Binder mutations against Autophagy-related protein 8C-like

The target is Autophagy-related protein 8C-like: MAKSSFKLEHPLERRQAEAARIREKYPDRIPVIVEKAERSDIPDIDKKKYLVPADLTVGQFVYVVRKRIKLSAEKAIFIFVKNILPPTAAMMSAIYEEHKDEDGFLYMTYSGENTFGSF

The starting minibinder is: SEEAREEAEWLAGLLRALLLLYDEAIDRVPEGSPANARLIADLKRYIEQAFKELPDVTPKSSPEYQSLMREFKRLEFKLKKARE

A model of the two together, with the target as the first chain:
């Protein structure tokens, strides 16, 4: 997996401080970084940071991302956490607890392909 | 204040996406799907919570807040009509 551009642009100390501040101010929200998989041909996302409700499901968040990138209804989108396709019915808080980064953000990657590693 | 602006962008960005989803779910009301009805209820709850939080980082008098609230009120009216 290629490095996150958010991680490349921001030092760890700054990312940790930002995530800690947001978690303190909004304890019922999950700080998420969303990025496009390198080889996918679906549209880029213009905003990477999302502060999502803790009980939002993964499936609901996929719809949020679809709308943000203006993906047409017939096109597929898949969202991965650490190269795993998480269950759509899982709450974002559960995904966060299991997969949060050491900096305190949850990193997710979206792609038009559901086959991990096919590129 | 740079922190407040960034937080407003995070909350407003999610809110805009939620409003788009709300609009789409309202379009599907005639289908009568129980899953869609639950989605509408969830989206309304998330949108209302966002509007409770947004004034902490952007004034209710701001054009951004007023534009988002205007869109939400438009969608609430659209939903009412779709159910009639």
């Amino acid at each position: 997996m290629a490095k996150s551009s958010f991680k490349l642009e921001h030092p760890l100390e700054r990312r940790q401080a930002e995530a800690a501040r947001i978690r303190e101010k909004y304890p019922d929200r999950i700080p998420v970084i969303v990025e496009k998989a390198e080889r996918s041909d679906i549209p880029d996302i213009d905003k990477k940071k999302y502060l999502v409700p803790a009980d939002l499901t993964v499936g609901q968040f996929v719809y949020v991302v679809r709308k943000r990138i203006k993906l047409s209804a017939e096109k597929a989108i898949f969202i991965f956490v650490k190269n795993i396709l998480p269950p759509t019915a899982a709450m974002m808080s559960a995904i966060y607890e299991e997969h949060k980064d050491e900096d305190g953000f949850l990193y997710m990657t979206y792609s038009g392909e559901n086959t991990f590693g096919s590129f | 204040s740079e922190e407040a602006r960034e937080e407003a962008e995070w909350l407003a960005g999610l809110l805009r996406a939620l409003l788009l989803l709300y609009d789409e779910a309202i379009d599907r009301v005639p289908e009568g799907s129980p899953a869609n009805a639950r989605l509408i209820a969830d989206l309304k709850r998330y949108i209302e919570q966002a509007f409770k939080e947004l004034p902490d980082v952007t004034p209710k008098s701001s054009p951004e807040y007023q534009s988002l609230m205007r869109e939400f009120k438009r969608l609430e009216f659209k939903l009412k009509k779709a159910r009639e």

Every structure and outcome here is a computer prediction, and none has been confirmed by experiment.

1. What does D42L do to the starting design? This aspartate, on the binder's second helix, has no lasting contact with the target. Result: a large predicted gain, and the mutation is carried forward. L42 just grazes the target's D55, while binder residues E6, E9 and L14 gain packing against target E18, K49 and R29, respectively. The benefit probably comes from removing a negative charge near the acidic D55.

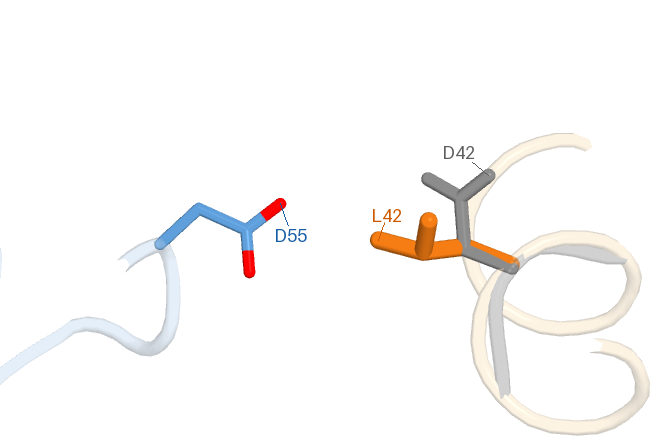
D42L beside target D55, with the old binder laid onto the new pose, the old side chain in gray, the new one in orange and the target's residues in blue. In every panel, a dashed line is a polar contact in that particular model; the text follows the consensus of the predictions, so the two can differ.

2. On the binder's first helix, L20 rests against the target's K67 and R68. What follows from enlarging it with L20W? Result: predicted binding is greatly reduced, so leucine stays. W20 lies against target V64 and K67 and no longer against R68. A broad, rigid ring may fit less well than leucine along the hydrocarbon stems of those basic side chains.

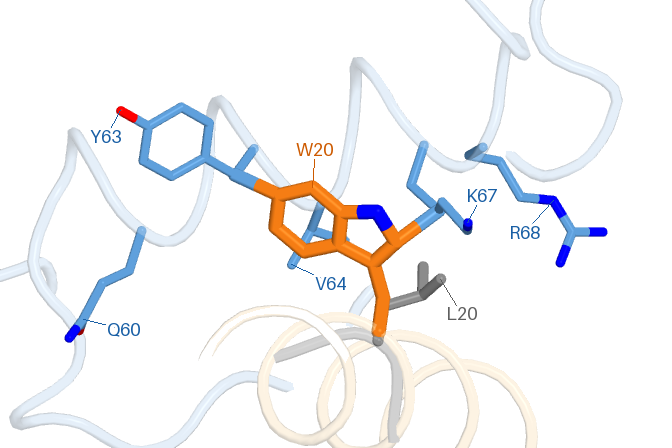
L20W with target Q60, Y63, V64, K67 and R68.

3. W10, on the binder's first helix, hydrogen bonds to target E18 and sits among I22, P31, I33, K49, Y50, L51 and F105. How does another aromatic fare in W10F? Result: the variant is far less likely to bind, by the model, and is set aside. F10 keeps only target I22, K49, Y50 and L51, and binder E3, E9 and L18 each lose an interaction. The phenyl ring may sit awkwardly in this pocket, though lost contacts alone need not explain the outcome.

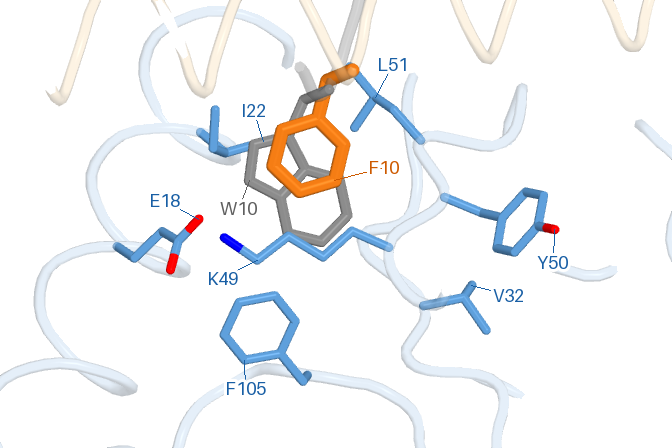
W10F among target E18, I22, V32, K49, Y50, L51 and F105.

4. What about L39V, which shortens a second-helix leucine that only brushes the target's Q60? Result: predicted binding is essentially unchanged, and the best design so far keeps L39. Valine makes no consistent contact, which suggests that the touch on Q60 contributes little.

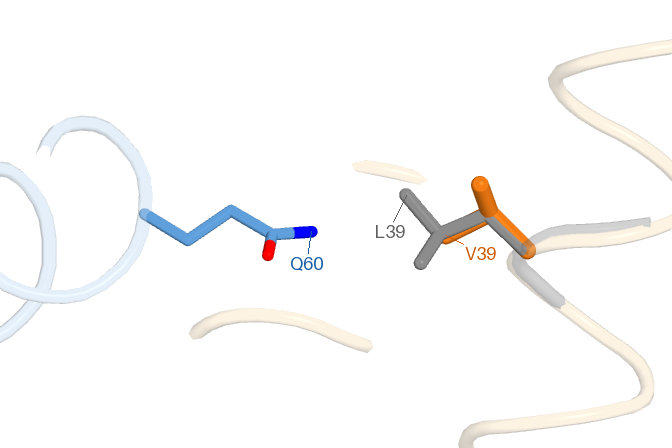
L39V near target Q60.

5. The binder's L21, on the first helix, nestles against target L56, Q60 and V64. What happens with L21H? Result: a large predicted loss, and leucine is retained. The model cannot place this variant reliably, so its contacts are unknown. A polar ring is plausibly a poor match for the greasy surface formed by L56 and V64.

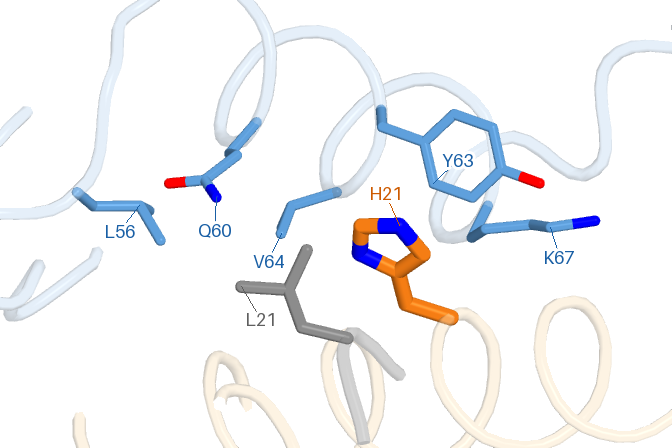
L21H with target L56, Q60, Y63, V64 and K67.

6. How does the binder respond to L11T, at a first-helix leucine that leans on the target's Y26? Result: predicted binding is sharply reduced, and L11 stays. Threonine still touches Y26, so the contacts do not explain the drop. One possibility is that a short, polar, beta-branched residue covers the ring less well and is less comfortable in a helix.

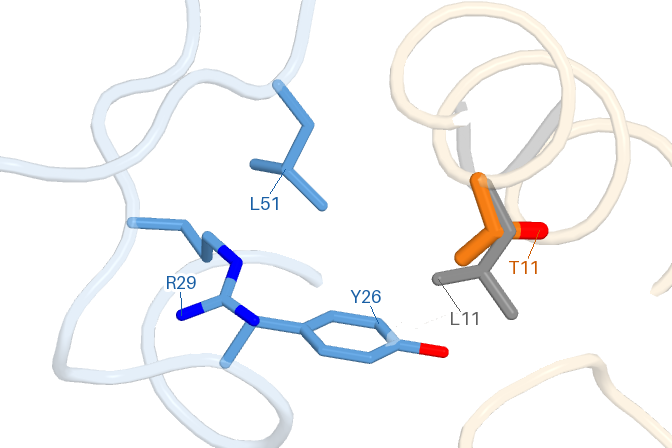
L11T with target Y26, R29 and L51.

7. Near the start of the binder's first helix, E3 forms a salt bridge with target R21. What is the effect of E3S? Result: the variant is about as likely to bind, by the model, and is not adopted. Serine gives up the bridge and scarcely reaches R21. This charge pair is probably worth little, as is common when water can compete for both partners.

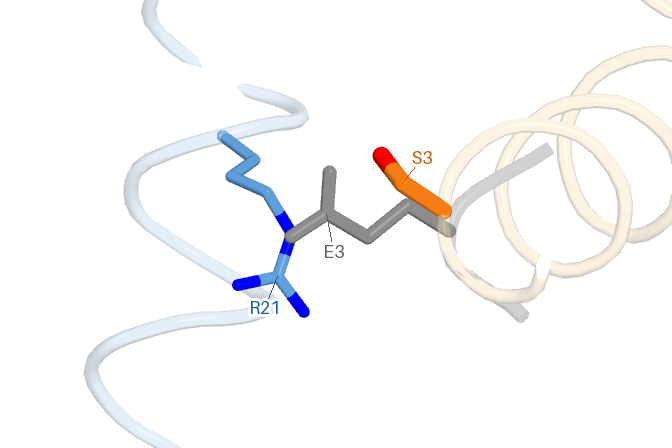
E3S beside target R21.

8. The binder's L18, also on the first helix, sits against target P53. What does L18Y bring? Result: a large predicted loss, so leucine remains. The variant's placement is too uncertain for its contacts to be read. Tyrosine often stacks well on proline, but here there may be too little room for its ring.

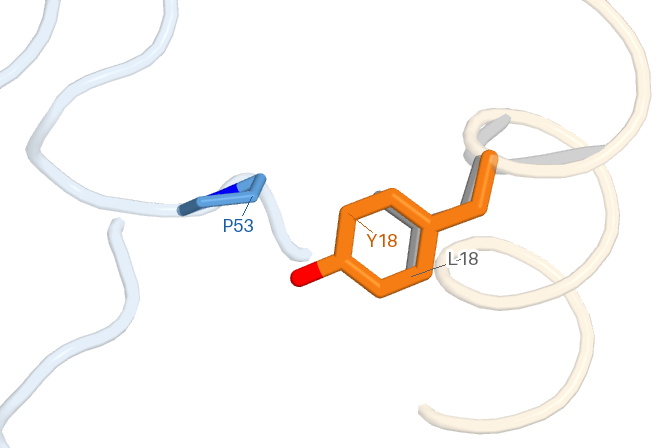
L18Y beside target P53.

9. E6, on the binder's first helix, touches the like-charged target E18 and forms a salt bridge with target R21. What if E6R reverses its charge? Result: predicted binding is much reduced, and glutamate is kept. R6 loses the bridge and makes only glancing contact with E18. It probably brings a positive charge close to R21 without gaining a good acidic partner in return.

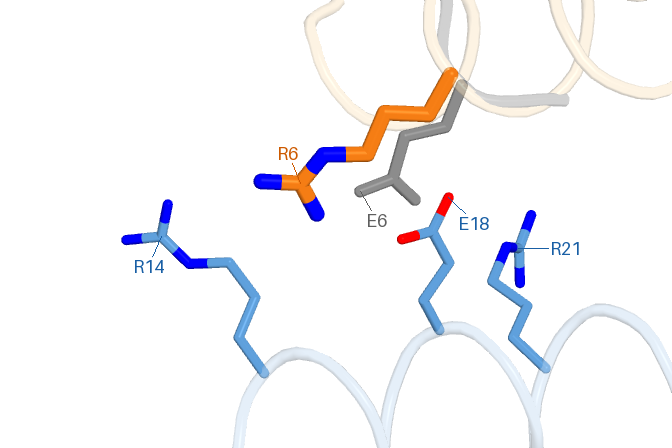
E6R with target R14, E18 and R21.

10. Back on the binder's second helix, L42 lightly touches target D55. How does L42K compare? Result: predicted binding is improved, and this becomes the best design so far. K42 lies against D55 and forms a salt bridge with it. A polar side chain with no negative charge may suit this acidic neighborhood better than leucine, though this trial cannot say how much the bridge itself matters.

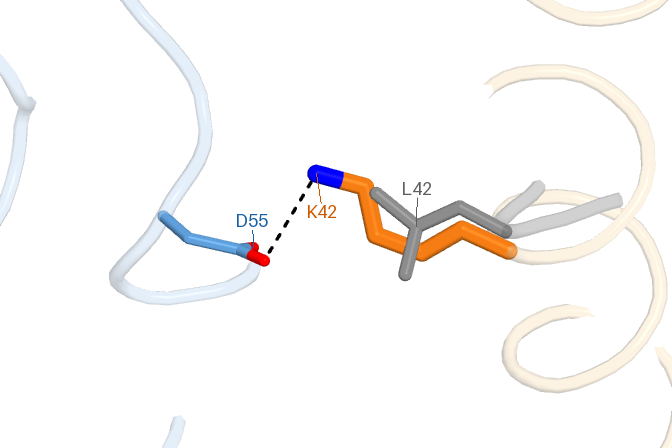
L42K beside target D55.

11. What comes of F77R, on the binder's third helix, where phenylalanine has no regular contact with the target? Result: no appreciable predicted change, and F77 stays. Arginine finds no partner on the target either, so the position appears to lie outside the interface.

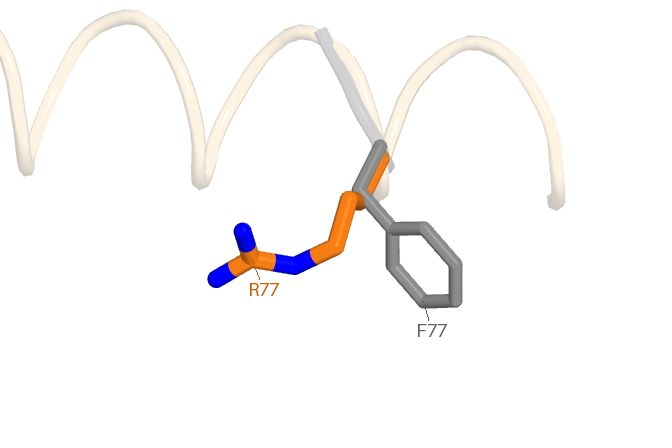
F77R, with no target residue near enough to be drawn.

12. Late in the binder's first helix, E24 rests on target Y63. What happens when E24G removes the side chain? Result: predicted binding is about the same, and the best design so far keeps E24. Glycine hardly meets Y63, suggesting that this contact carries little weight.

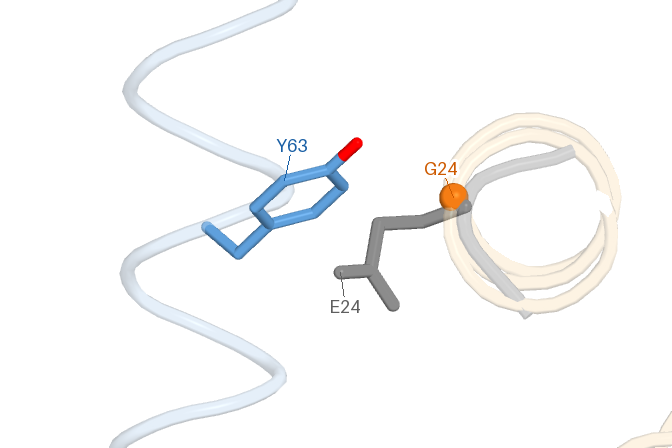
E24G beside target Y63.

13. The binder's W10 fills the target pocket that includes I22, P31, I33, L51 and F105, and hydrogen bonds to target E18. How does an aliphatic side chain do there in W10L? Result: the variant is roughly as likely to bind, by the model, and tryptophan stays. L10 touches target I22, K49, Y50 and L51, just as phenylalanine does. Binder K42 gains a hydrogen bond to the backbone of target D55, while binder E6 and E9 lose contacts. These changes do not clearly explain why leucine is tolerated when phenylalanine is not; perhaps its more adaptable shape settles into the pocket more easily.

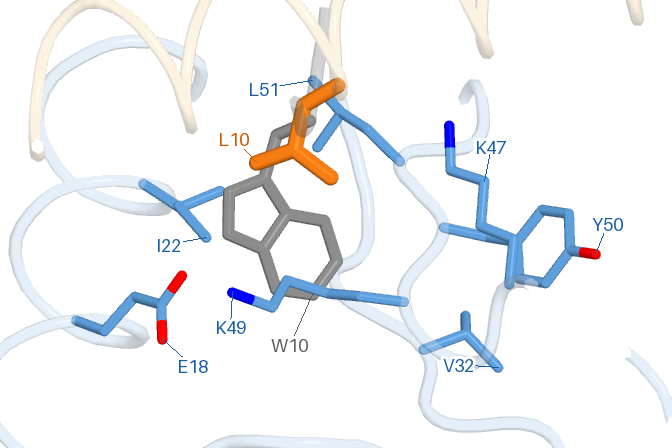
W10L among target E18, I22, V32, K47, K49, Y50 and L51.

14. On the binder's first helix, R16 lies near the target's K47 and R68, which are also positive. What does R16I do? Result: a predicted gain, and the mutation joins K42 in the best design so far. I16 fits against both target residues, and binder E9 gains a backbone hydrogen bond with K47. Isoleucine likely relieves charge repulsion while giving their long hydrocarbon stems a nonpolar surface to rest on.

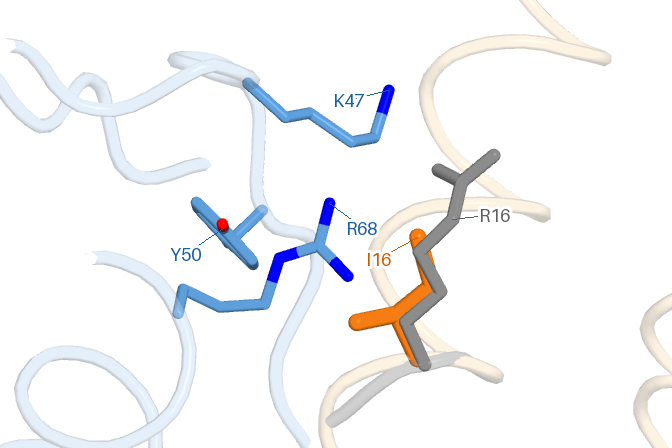
R16I with target K47, Y50 and R68.

15. G13, midway along the binder's first helix, skims target K47, K49, Y50 and L51. What is the outcome of G13P? Result: predicted binding is reduced, so glycine remains. Proline presses against target K47 and Y50, but binder E9 loses its hold on K47 and K49, and binder E3 its salt bridge with target R21. Lacking a backbone amide hydrogen, proline may distort the helix and shift its neighbors.

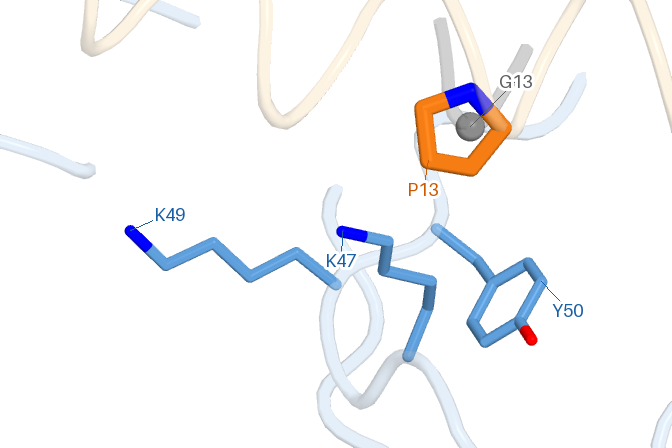
G13P with target K47, K49 and Y50.

16. The binder's K42 touches target D55 and pairs with its charge. What happens with the neutral amide of K42N? Result: predicted binding is practically unchanged, and lysine is retained. N42 has no persistent target contact, so the salt bridge seems dispensable. Taken together, the variants here suggest that avoiding a negative charge matters most, with a further benefit from being polar.

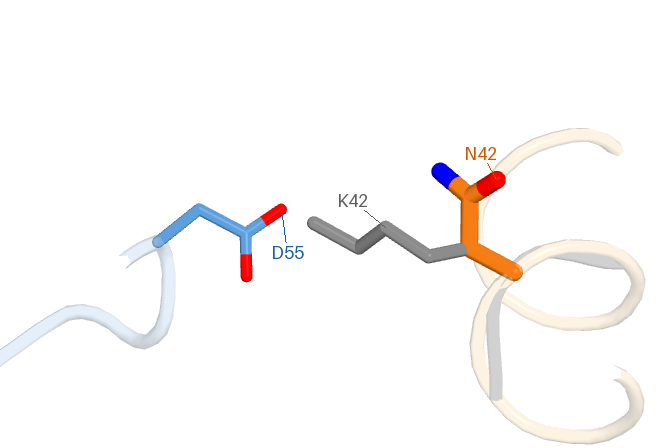
K42N near target D55.

17. What does the polar swap L39Q do on the binder's second helix, where leucine makes faint contact with target Q60? Result: neither a predicted gain nor a loss to speak of, and L39 stays. Glutamine touches Q60 just as faintly. As with valine, the position seems too peripheral to matter much.

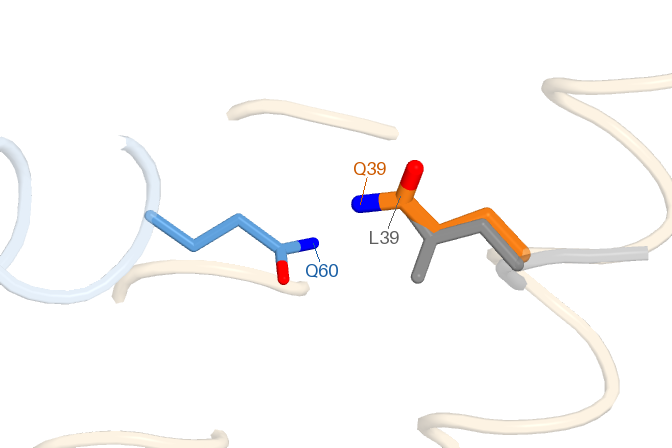
L39Q near target Q60.

The best design overall carries R16I and D42K and is far more likely to bind than the start, by the model: SEEAREEAEWLAGLLIALLLLYDEAIDRVPEGSPANARLIAKLKRYIEQAFKELPDVTPKSSPEYQSLMREFKRLEFKLKKARE

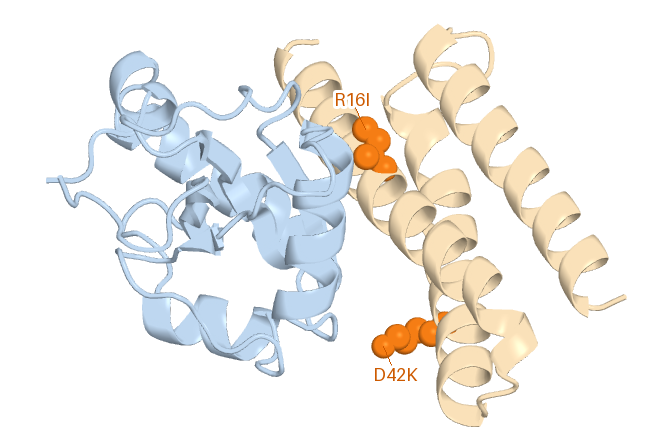
The whole final complex, with the target in pale blue, the binder in pale orange and the side chains changed by R16I and D42K as orange spheres.

What, then, does this target want from a binder? The predictions favor a first helix with a well-fitted hydrophobic face. Binder W10 occupies the pocket around target I22, L51 and F105, where leucine also serves. Leucine is favored over the one alternative tried at each of binder L11 (on target Y26), L18 (on P53), L20 (on V64, K67 and R68) and L21 (on L56, Q60 and V64). Binder E7, E9, L14, A17, Y46 and E53 also contact the target in the confidently modelled final complex, but no trial tests them.

Around that face, the predictions favor glutamate at binder position 6 near target R21, a nonpolar residue such as isoleucine at 16 beside target K47 and R68, and a polar, non-acidic residue such as lysine or asparagine at 42 near target D55. Binder positions 3, 24, 39 and 77 tolerate the mutations tried. The model disfavors arginine at 6 or 16, aspartate at 42, phenylalanine at 10, proline at 13, polar replacements at 11 and 21, and bulky aromatics at 18 and 20.